Client: How does a binder grip a surface that mixes greasy and aromatic side chains with charged groups and exposed backbone? My target is a GCN5-related N-acetyltransferase from Methanolacinia.

Target sequence: MTRDINFREVTEDDLEVMNSLVNDEDIARFLDLIPPVPMSKTIDFWEFAVSRGAMWWAILIGNDVIGSVGVVPEDPDGKMSHVGVMFVYLLKDHRGLGYGGIAIDHALFMADVSGLKRIECLAAEGNSRAIALYLEKGFLIEGVKKGAFYDGEKYSDVIMMAKIL

My starting minibinder, 89 residues: MPPIDRGTNLELAELAAAIVFEYVKVLMGEKAAKRNAKKVKERLERMIARGEPVVNNVRSLVKGAVKVIPEEEAKKLEKEFDRLAKKVE

Modelled complex:
Amino acid sequence: MTRDINFREVTEDDLEVMNSLVNDEDIARFLDLIPPVPMSKTIDFWEFAVSRGAMWWAILIGNDVIGSVGVVPEDPDGKMSHVGVMFVYLLKDHRGLGYGGIAIDHALFMADVSGLKRIECLAAEGNSRAIALYLEKGFLIEGVKKGAFYDGEKYSDVIMMAKIL
Amino acid sequence: MPPIDRGTNLELAELAAAIVFEYVKVLMGEKAAKRNAKKVKERLERMIARGEPVVNNVRSLVKGAVKVIPEEEAKKLEKEFDRLAKKVE
């Protein structure tokens, strides 16, 4: 297993690269996004993430961005202020090599550092690799959002998962 | 509730900073390591000021960090954690 993976905090200058990741067909098929995803949508997400104090990283091998991982805290003024929502995705050619597990471990560690106590994630029903990986990392399935995704042809479910830190 | 051992919990907050520094240095570099070590120390110090023990927070950080940091450094941090945890548990 290679150990040259690293993480870099996403800044405004990275948003074009981040937009290109979610426009990748093999990434987008598992996300609540339908390409082409306009740059304005990526900017809107970034502004929201900043407003919540999100931790958002590019995943790198050397200088090459191979994916992204992040944790977006819930509203700090509500009953869910201890909760964060995690996302992770990798370019297809970098999957199945252990990098996803390292990225999830990093997100969970940094969430713990920040004081979050519950981490939630969503997985498209067909993303069996991600679901299996979340289970391995100690996430539990808490429910199914029936028919929550519509891709223009068919409806599919979204799996609700969480880990208590 | 009995008052916590403030001195030992402050040593645990310092250890947390060292753990986070080593972990973040490996994955994100020294600049990010310094910033995040300071943040975790300050958060744990605020908990201690409120009378909250931090031993379980530091235990969790040790468990996560040993997966990533060099074995020699991990052994040093684990040994120091064990020593401090004994004083408060």
């Amino acid at each position: 297993m290679t150990r040259d993976i690293n993480f870099r905090e996403v800044t405004e200058d990275d948003l074009e690269v981040m937009n290109s990741l979610v426009n990748d067909e093999d990434i987008a098929r598992f996300l609540d996004l339908i390409p082409p995803v306009p740059m304005s949508k990526t900017i809107d997400f970034w502004e929201f993430a900043v407003s919540r104090g999100a931790m958002w990283w590019a995943i790198l091998i050397g200088n090459d961005v191979i994916g992204s991982v992040g944790v977006v805290p819930e509203d700090p003024d509500g009953k869910m202020s201890h909760v964060g929502v995690m996302f992770v995705y990798l370019l297809k050619d970098h999957r199945g090599l252990g990098y996803g597990g390292i990225a999830i471990d990093h997100a969970l560690f940094m969430a713990d550092v920040s004081g979050l106590k519950r981490i939630e994630c969503l997985a498209a029903e067909g993303n069996s690799r991600a679901i299996a990986l979340y289970l391995e990392k100690g996430f539990l399935i808490e429910g199914v959002k029936k028919g929550a995704f519509y891709d223009g042809e068919k409806y599919s479910d979204v799996i609700m998962m969480a880990k208590i830190l | 509730m009995p008052p916590i051992d403030r001195g030992t919990n402050l040593e645990l907050a310092e250890l947390a900073a060292a753990i986070v520094f080593e972990y973040v240095k490996v994955l994100m570099g020294e600049k990010a390591a310094k910033r995040n070590a300071k943040k975790v120390k300050e958060r744990l110090e605020r908990m201690i000021a409120r009378g909250e023990p931090v031993v379980n927070n530091v235990r969790s950080l040790v468990k996560g960090a040993v997966k990533v940091i060099p074995e020699e450094e991990a052994k040093k941090l684990e040994k120091e954690f064990d020593r401090l945890a004994k004083k408060v548990e």

Consultant: Covering nonpolar surface generally helps, but polar groups stripped of water need new partners. Here, all structures and binding effects are inferred by computation rather than measured. The starting design is our first reference, and each mutation is made on, and compared with, the best design so far.

Client: Binder V20, in helix 1, rests against target F109 and V113. Would you classify V20W as affinity-enhancing, affinity-reducing or neutral?

Consultant: Predicted to be strongly affinity-reducing. The design has no reliable pose, so its contacts are unknown. Tryptophan is probably too large for the space valine fills.

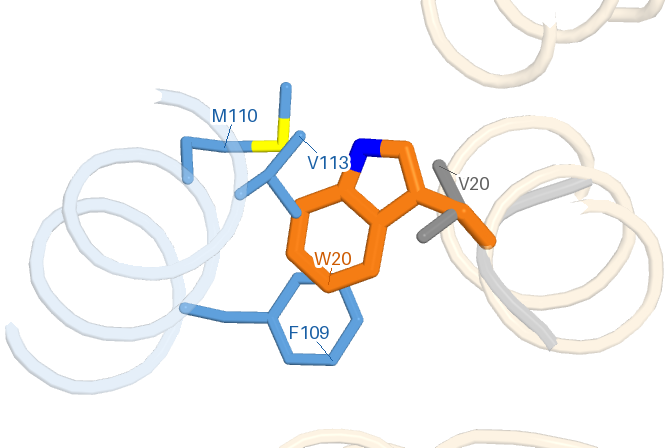
V20W laid onto the earlier design's pose, with the old side chain gray, the new one orange, and target F109, M110 and V113 blue. Here and below, any dashes link polar atoms that lie close in one sampled model; the description keeps to bonds found in a majority of the models.

Client: Binder R43, in helix 2, hydrogen-bonds to the backbone of target D112 and V113 and lies against S114 and G115. What's the likely effect of R43W?

Consultant: Likely a large loss in binding. Tryptophan touches target V113 and G115, but the hydrogen bonds disappear. Backbone carbonyls near the end of a helix often lack partners, and arginine seems well suited to serve these.

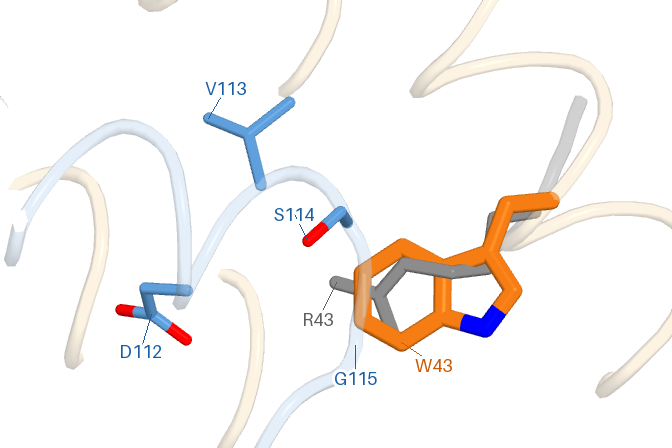
R43W beside target D112, V113, S114 and G115.

Client: Binder L27, in helix 1, contacts target F7 and H106 and shares a backbone hydrogen bond with F7. If I introduce L27M, does binding go down?

Consultant: No, predicted binding goes up, and this design becomes the reference. Methionine keeps those interactions and also reaches target R3. Its flexible, unbranched chain may follow the surface better than leucine does.

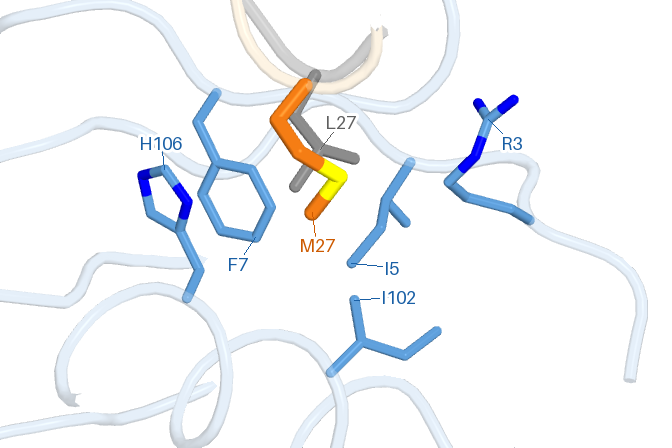
L27M with target R3, I5, F7, I102 and H106.

Client: R43F replaces the binder arginine that bonds to the backbone of target D112 and V113. Keep or toss, binding-wise?

Consultant: Toss; modelled binding worsens. Phenylalanine touches only target G115. Its ring has no hydrogen-bond donor to offer the backbone, which probably accounts for the loss.

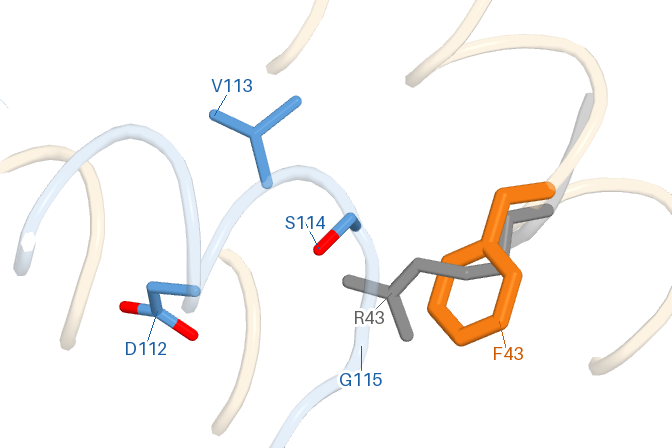
R43F beside target D112, V113, S114 and G115.

Client: Binder R35, in helix 2, forms a salt bridge with target E9. Consider R35K. Does it raise, lower or preserve binding?

Consultant: It preserves predicted binding. Lysine makes the same salt bridge, as one might expect from another long, positive side chain. With no gain, the reference keeps arginine.

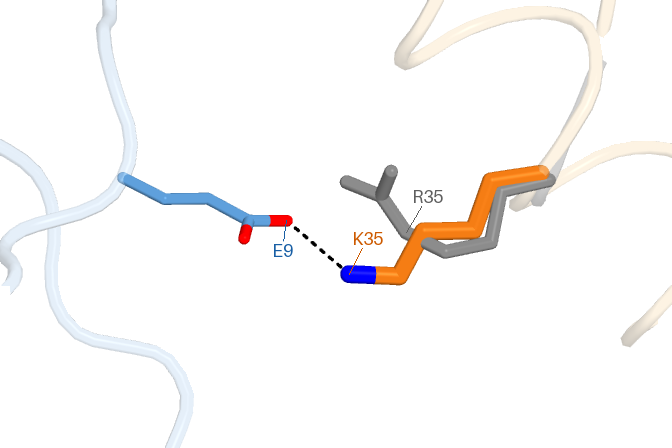
R35K with target E9.

Client: Binder S60, in helix 3, hydrogen-bonds to target D112. How would you classify S60V?

Consultant: Affinity-reducing, by prediction. Valine only grazes target D112. Replacing a hydroxyl with hydrocarbon presumably deprives that carboxylate of a partner and gives little packing in return.

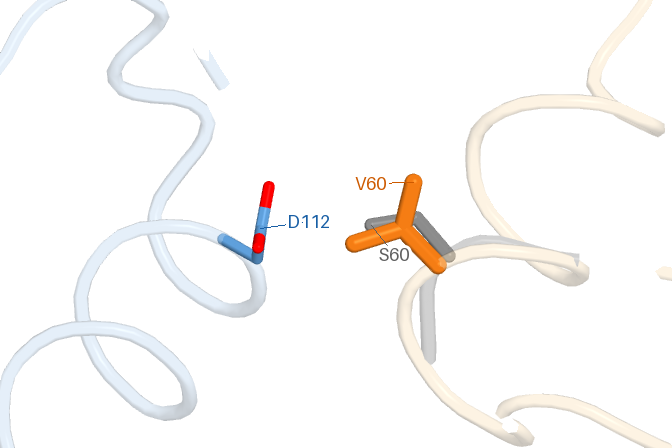
S60V with target D112.

Client: Binder N57, also in helix 3, just brushes target K117. What's the likely effect of N57Y?

Consultant: Likely a loss in binding. Tyrosine lies against target D112 and V113 and hydrogen-bonds to their backbone, but binder V20 loses contact with target F109. The bulky ring may gain its own contacts by shifting more valuable packing.

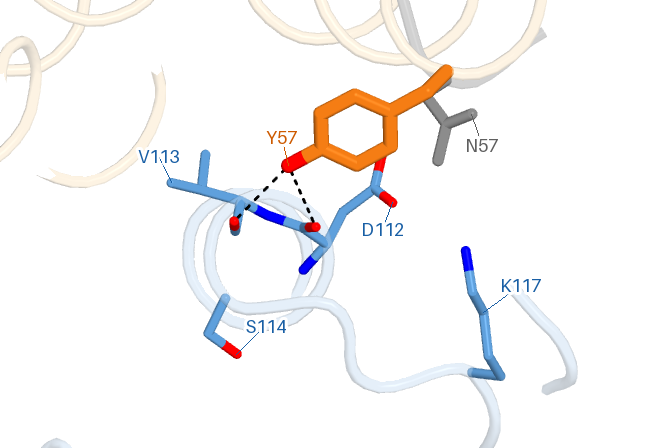
N57Y near target D112, V113, S114 and K117.

Client: Back to binder R35 and its salt bridge with target E9. If I introduce R35H, does binding go down?

Consultant: No, it is expected to hold steady, and the reference is unchanged. Histidine makes no lasting contact with the target, so the bridge appears dispensable. Water may compete well enough to leave that ion pair little net benefit.

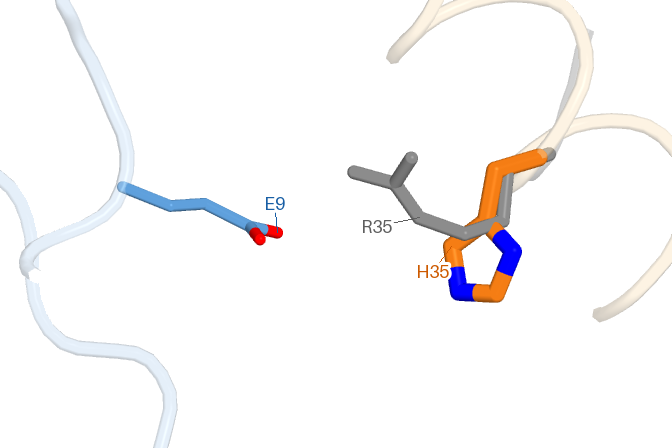
R35H with target E9.

Client: In the reference, binder Y23 on helix 1 hydrogen-bonds to target H106 and sits against H106, F109 and M110. Y23V: keep or toss?

Consultant: Toss; predicted binding worsens sharply. No trustworthy pose emerges, so I can only infer the cause. Valine has neither the ring to span those side chains nor the hydroxyl to pair with the histidine.

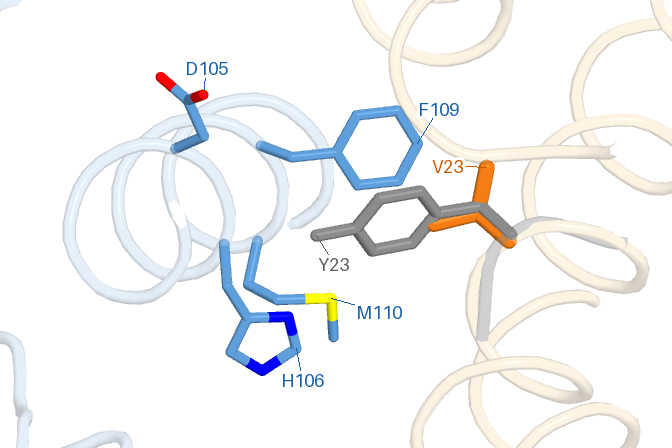
Y23V laid onto the earlier design's pose, with target D105, H106, F109 and M110.

Client: Consider R43V, at the binder arginine that meets the target from D112 to G115. Does it raise, lower or preserve binding?

Consultant: It lowers computed binding. Valine only skims target V113, S114 and G115, and the backbone hydrogen bonds are gone. A small side chain losing too suggests that bulk alone cannot explain the aromatic results.

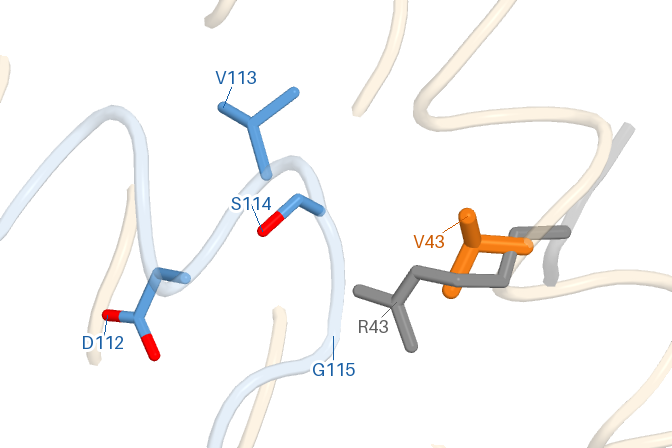
R43V beside target D112, V113, S114 and G115.

Client: Binder M28, in helix 1, nestles among target F7, E9, W57 and H106. Is M28E affinity-enhancing, affinity-reducing or neutral?

Consultant: Predicted to be affinity-enhancing, so the reference is now L27M/M28E. Glutamate still contacts target F7, W57 and H106, and adds hydrogen bonds to W57 and H106, whose ring NH groups can donate to a carboxylate. Those bonds seem to outweigh both the nearby negative charge of target E9 and a lost contact between binder L61 and target D112.

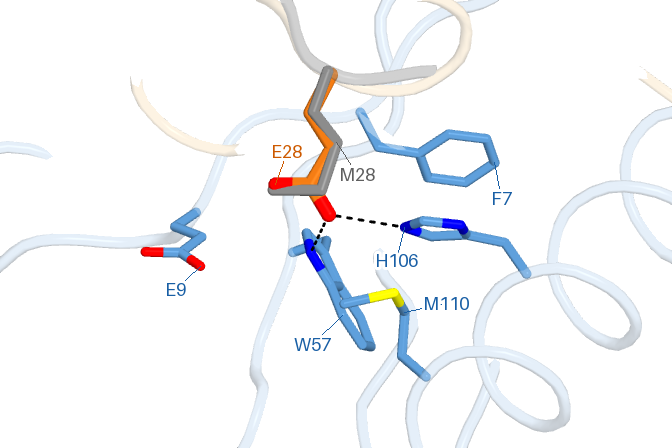
M28E among target F7, E9, W57, H106 and M110.

Client: Binder M27 touches target F7 and H106, with the backbone hydrogen bond to F7. What's the likely effect of M27K?

Consultant: Likely a large loss in binding. Lysine keeps the same contacts, so they don't explain the drop. One possibility is the cost of drawing a charged amine out of water into largely nonpolar surroundings, which neither leucine nor methionine has to pay.

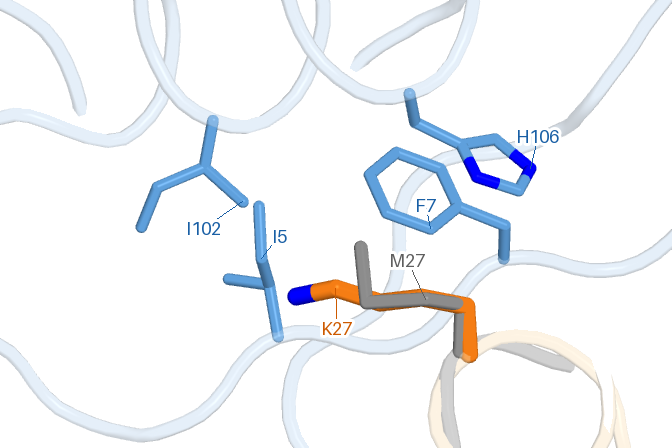
M27K with target I5, F7, I102 and H106.

Client: If I introduce R43N, putting an amide where the binder's arginine bonds to the backbone of target D112 and V113, does binding go down?

Consultant: Yes, it is predicted to drop. Asparagine scarcely reaches target V113, and binder V20 loses its contact with that residue too. The amide can donate hydrogen bonds but is probably too short, so this position seems to need reach as well as polarity.

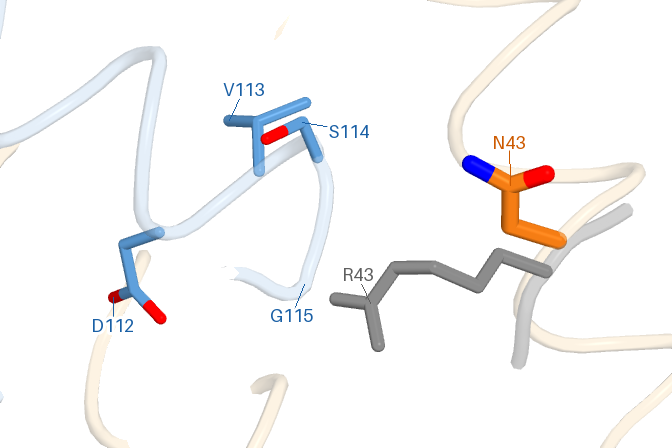
R43N beside target D112, V113, S114 and G115.

Client: Binder K67, in helix 3, has no persistent contact with the target. K67E: keep or toss?

Consultant: Either; modelled binding is essentially unaffected, and the reference keeps lysine. Glutamate doesn't engage the target either, which is probably why reversing the charge matters so little.

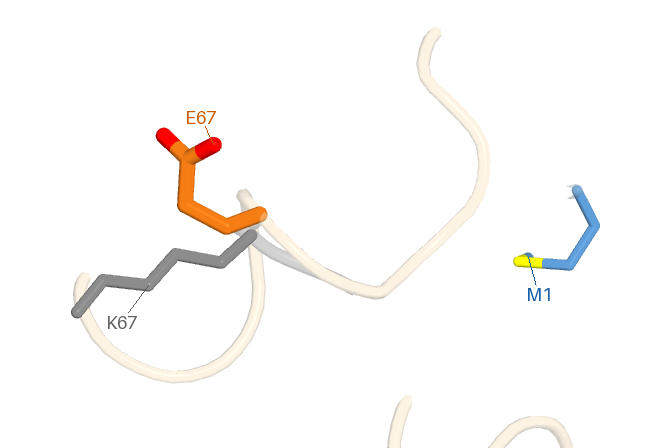
K67E with target M1.

Client: Binder E28 contacts target F7 and hydrogen-bonds to W57 and H106, close to the like charge of E9. Consider E28L. Does it raise, lower or preserve binding?

Consultant: It lowers predicted binding. Leucine still touches target F7, W57 and H106, but without the hydrogen bonds. Binder M27 also loses its backbone bond to target F7, and binder N36 its contact with target M110. Binder Y23 and L61 pick up target M110 and D112 respectively, while binder R43 comes near the positive target K117. So many shifts blur the cause, but glutamate's edge over both methionine and leucine points to its hydrogen bonds.

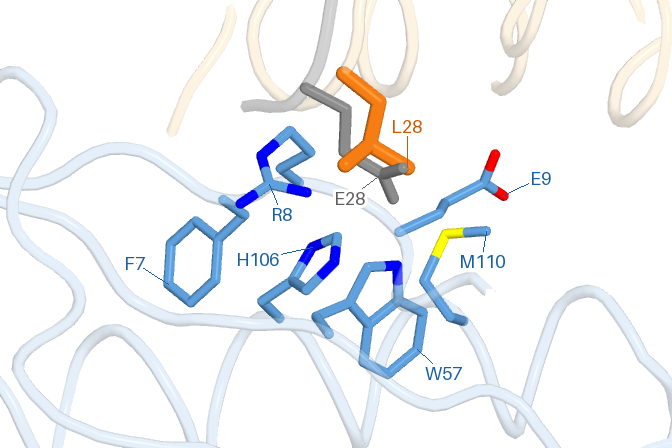
E28L among target F7, R8, E9, W57, H106 and M110.

Client: Binder L61, in helix 3, leans on target F109 and V113. How would you classify L61W?

Consultant: Neutral, by prediction, so leucine stays. Tryptophan keeps those contacts and adds packing and a hydrogen bond with target D112, while binder Y23 gains target M110. However, binder R43 loses touch with target G115 and sits near the like charge of target K117. The gains and costs may cancel.

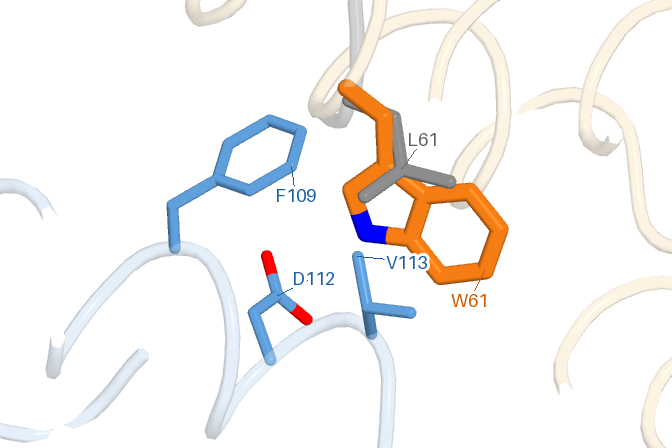
L61W with target F109, D112 and V113.

Client: Which design comes out best overall?

Consultant: L27M/M28E. It is predicted to bind far better than the starting design, and its interface is modelled with confidence.

Final sequence: MPPIDRGTNLELAELAAAIVFEYVKVMEGEKAAKRNAKKVKERLERMIARGEPVVNNVRSLVKGAVKVIPEEEAKKLEKEFDRLAKKVE

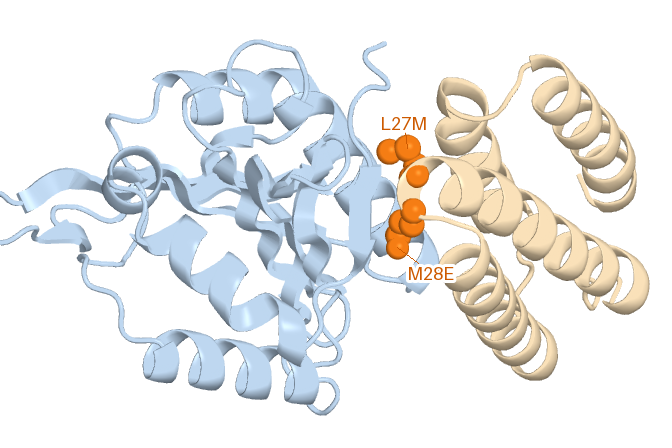
The final complex, with the target pale blue, the binder pale orange, and the side chains changed by L27M/M28E as orange spheres.

Client: So what does this target want from a binder?

Consultant: The predictions favor a fitted nonpolar cover over target F109, M110 and V113. That means a compact valine at binder position 20 and a tyrosine at 23 that also hydrogen-bonds to target H106, while binder position 61 accepts leucine or tryptophan. Binder V24, N36, V40 and A65 complete the cover, though no mutation tests them. At binder position 27, against target F7 and H106, flexible, uncharged methionine fares best.

They also favor well-placed polar partners: binder E28 for target W57 and H106, binder S60 for target D112, and the long binder R43 for the backbone of target D112 and V113. Binder positions 35 and 67 look tolerant.

On the binder, the predictions argue against great bulk at 20, tyrosine at 57, shrinking 23, lysine at 27, nonpolar side chains at 28 or 60, and any of the tested replacements for R43. They also suggest judging each new contact by what it disturbs elsewhere.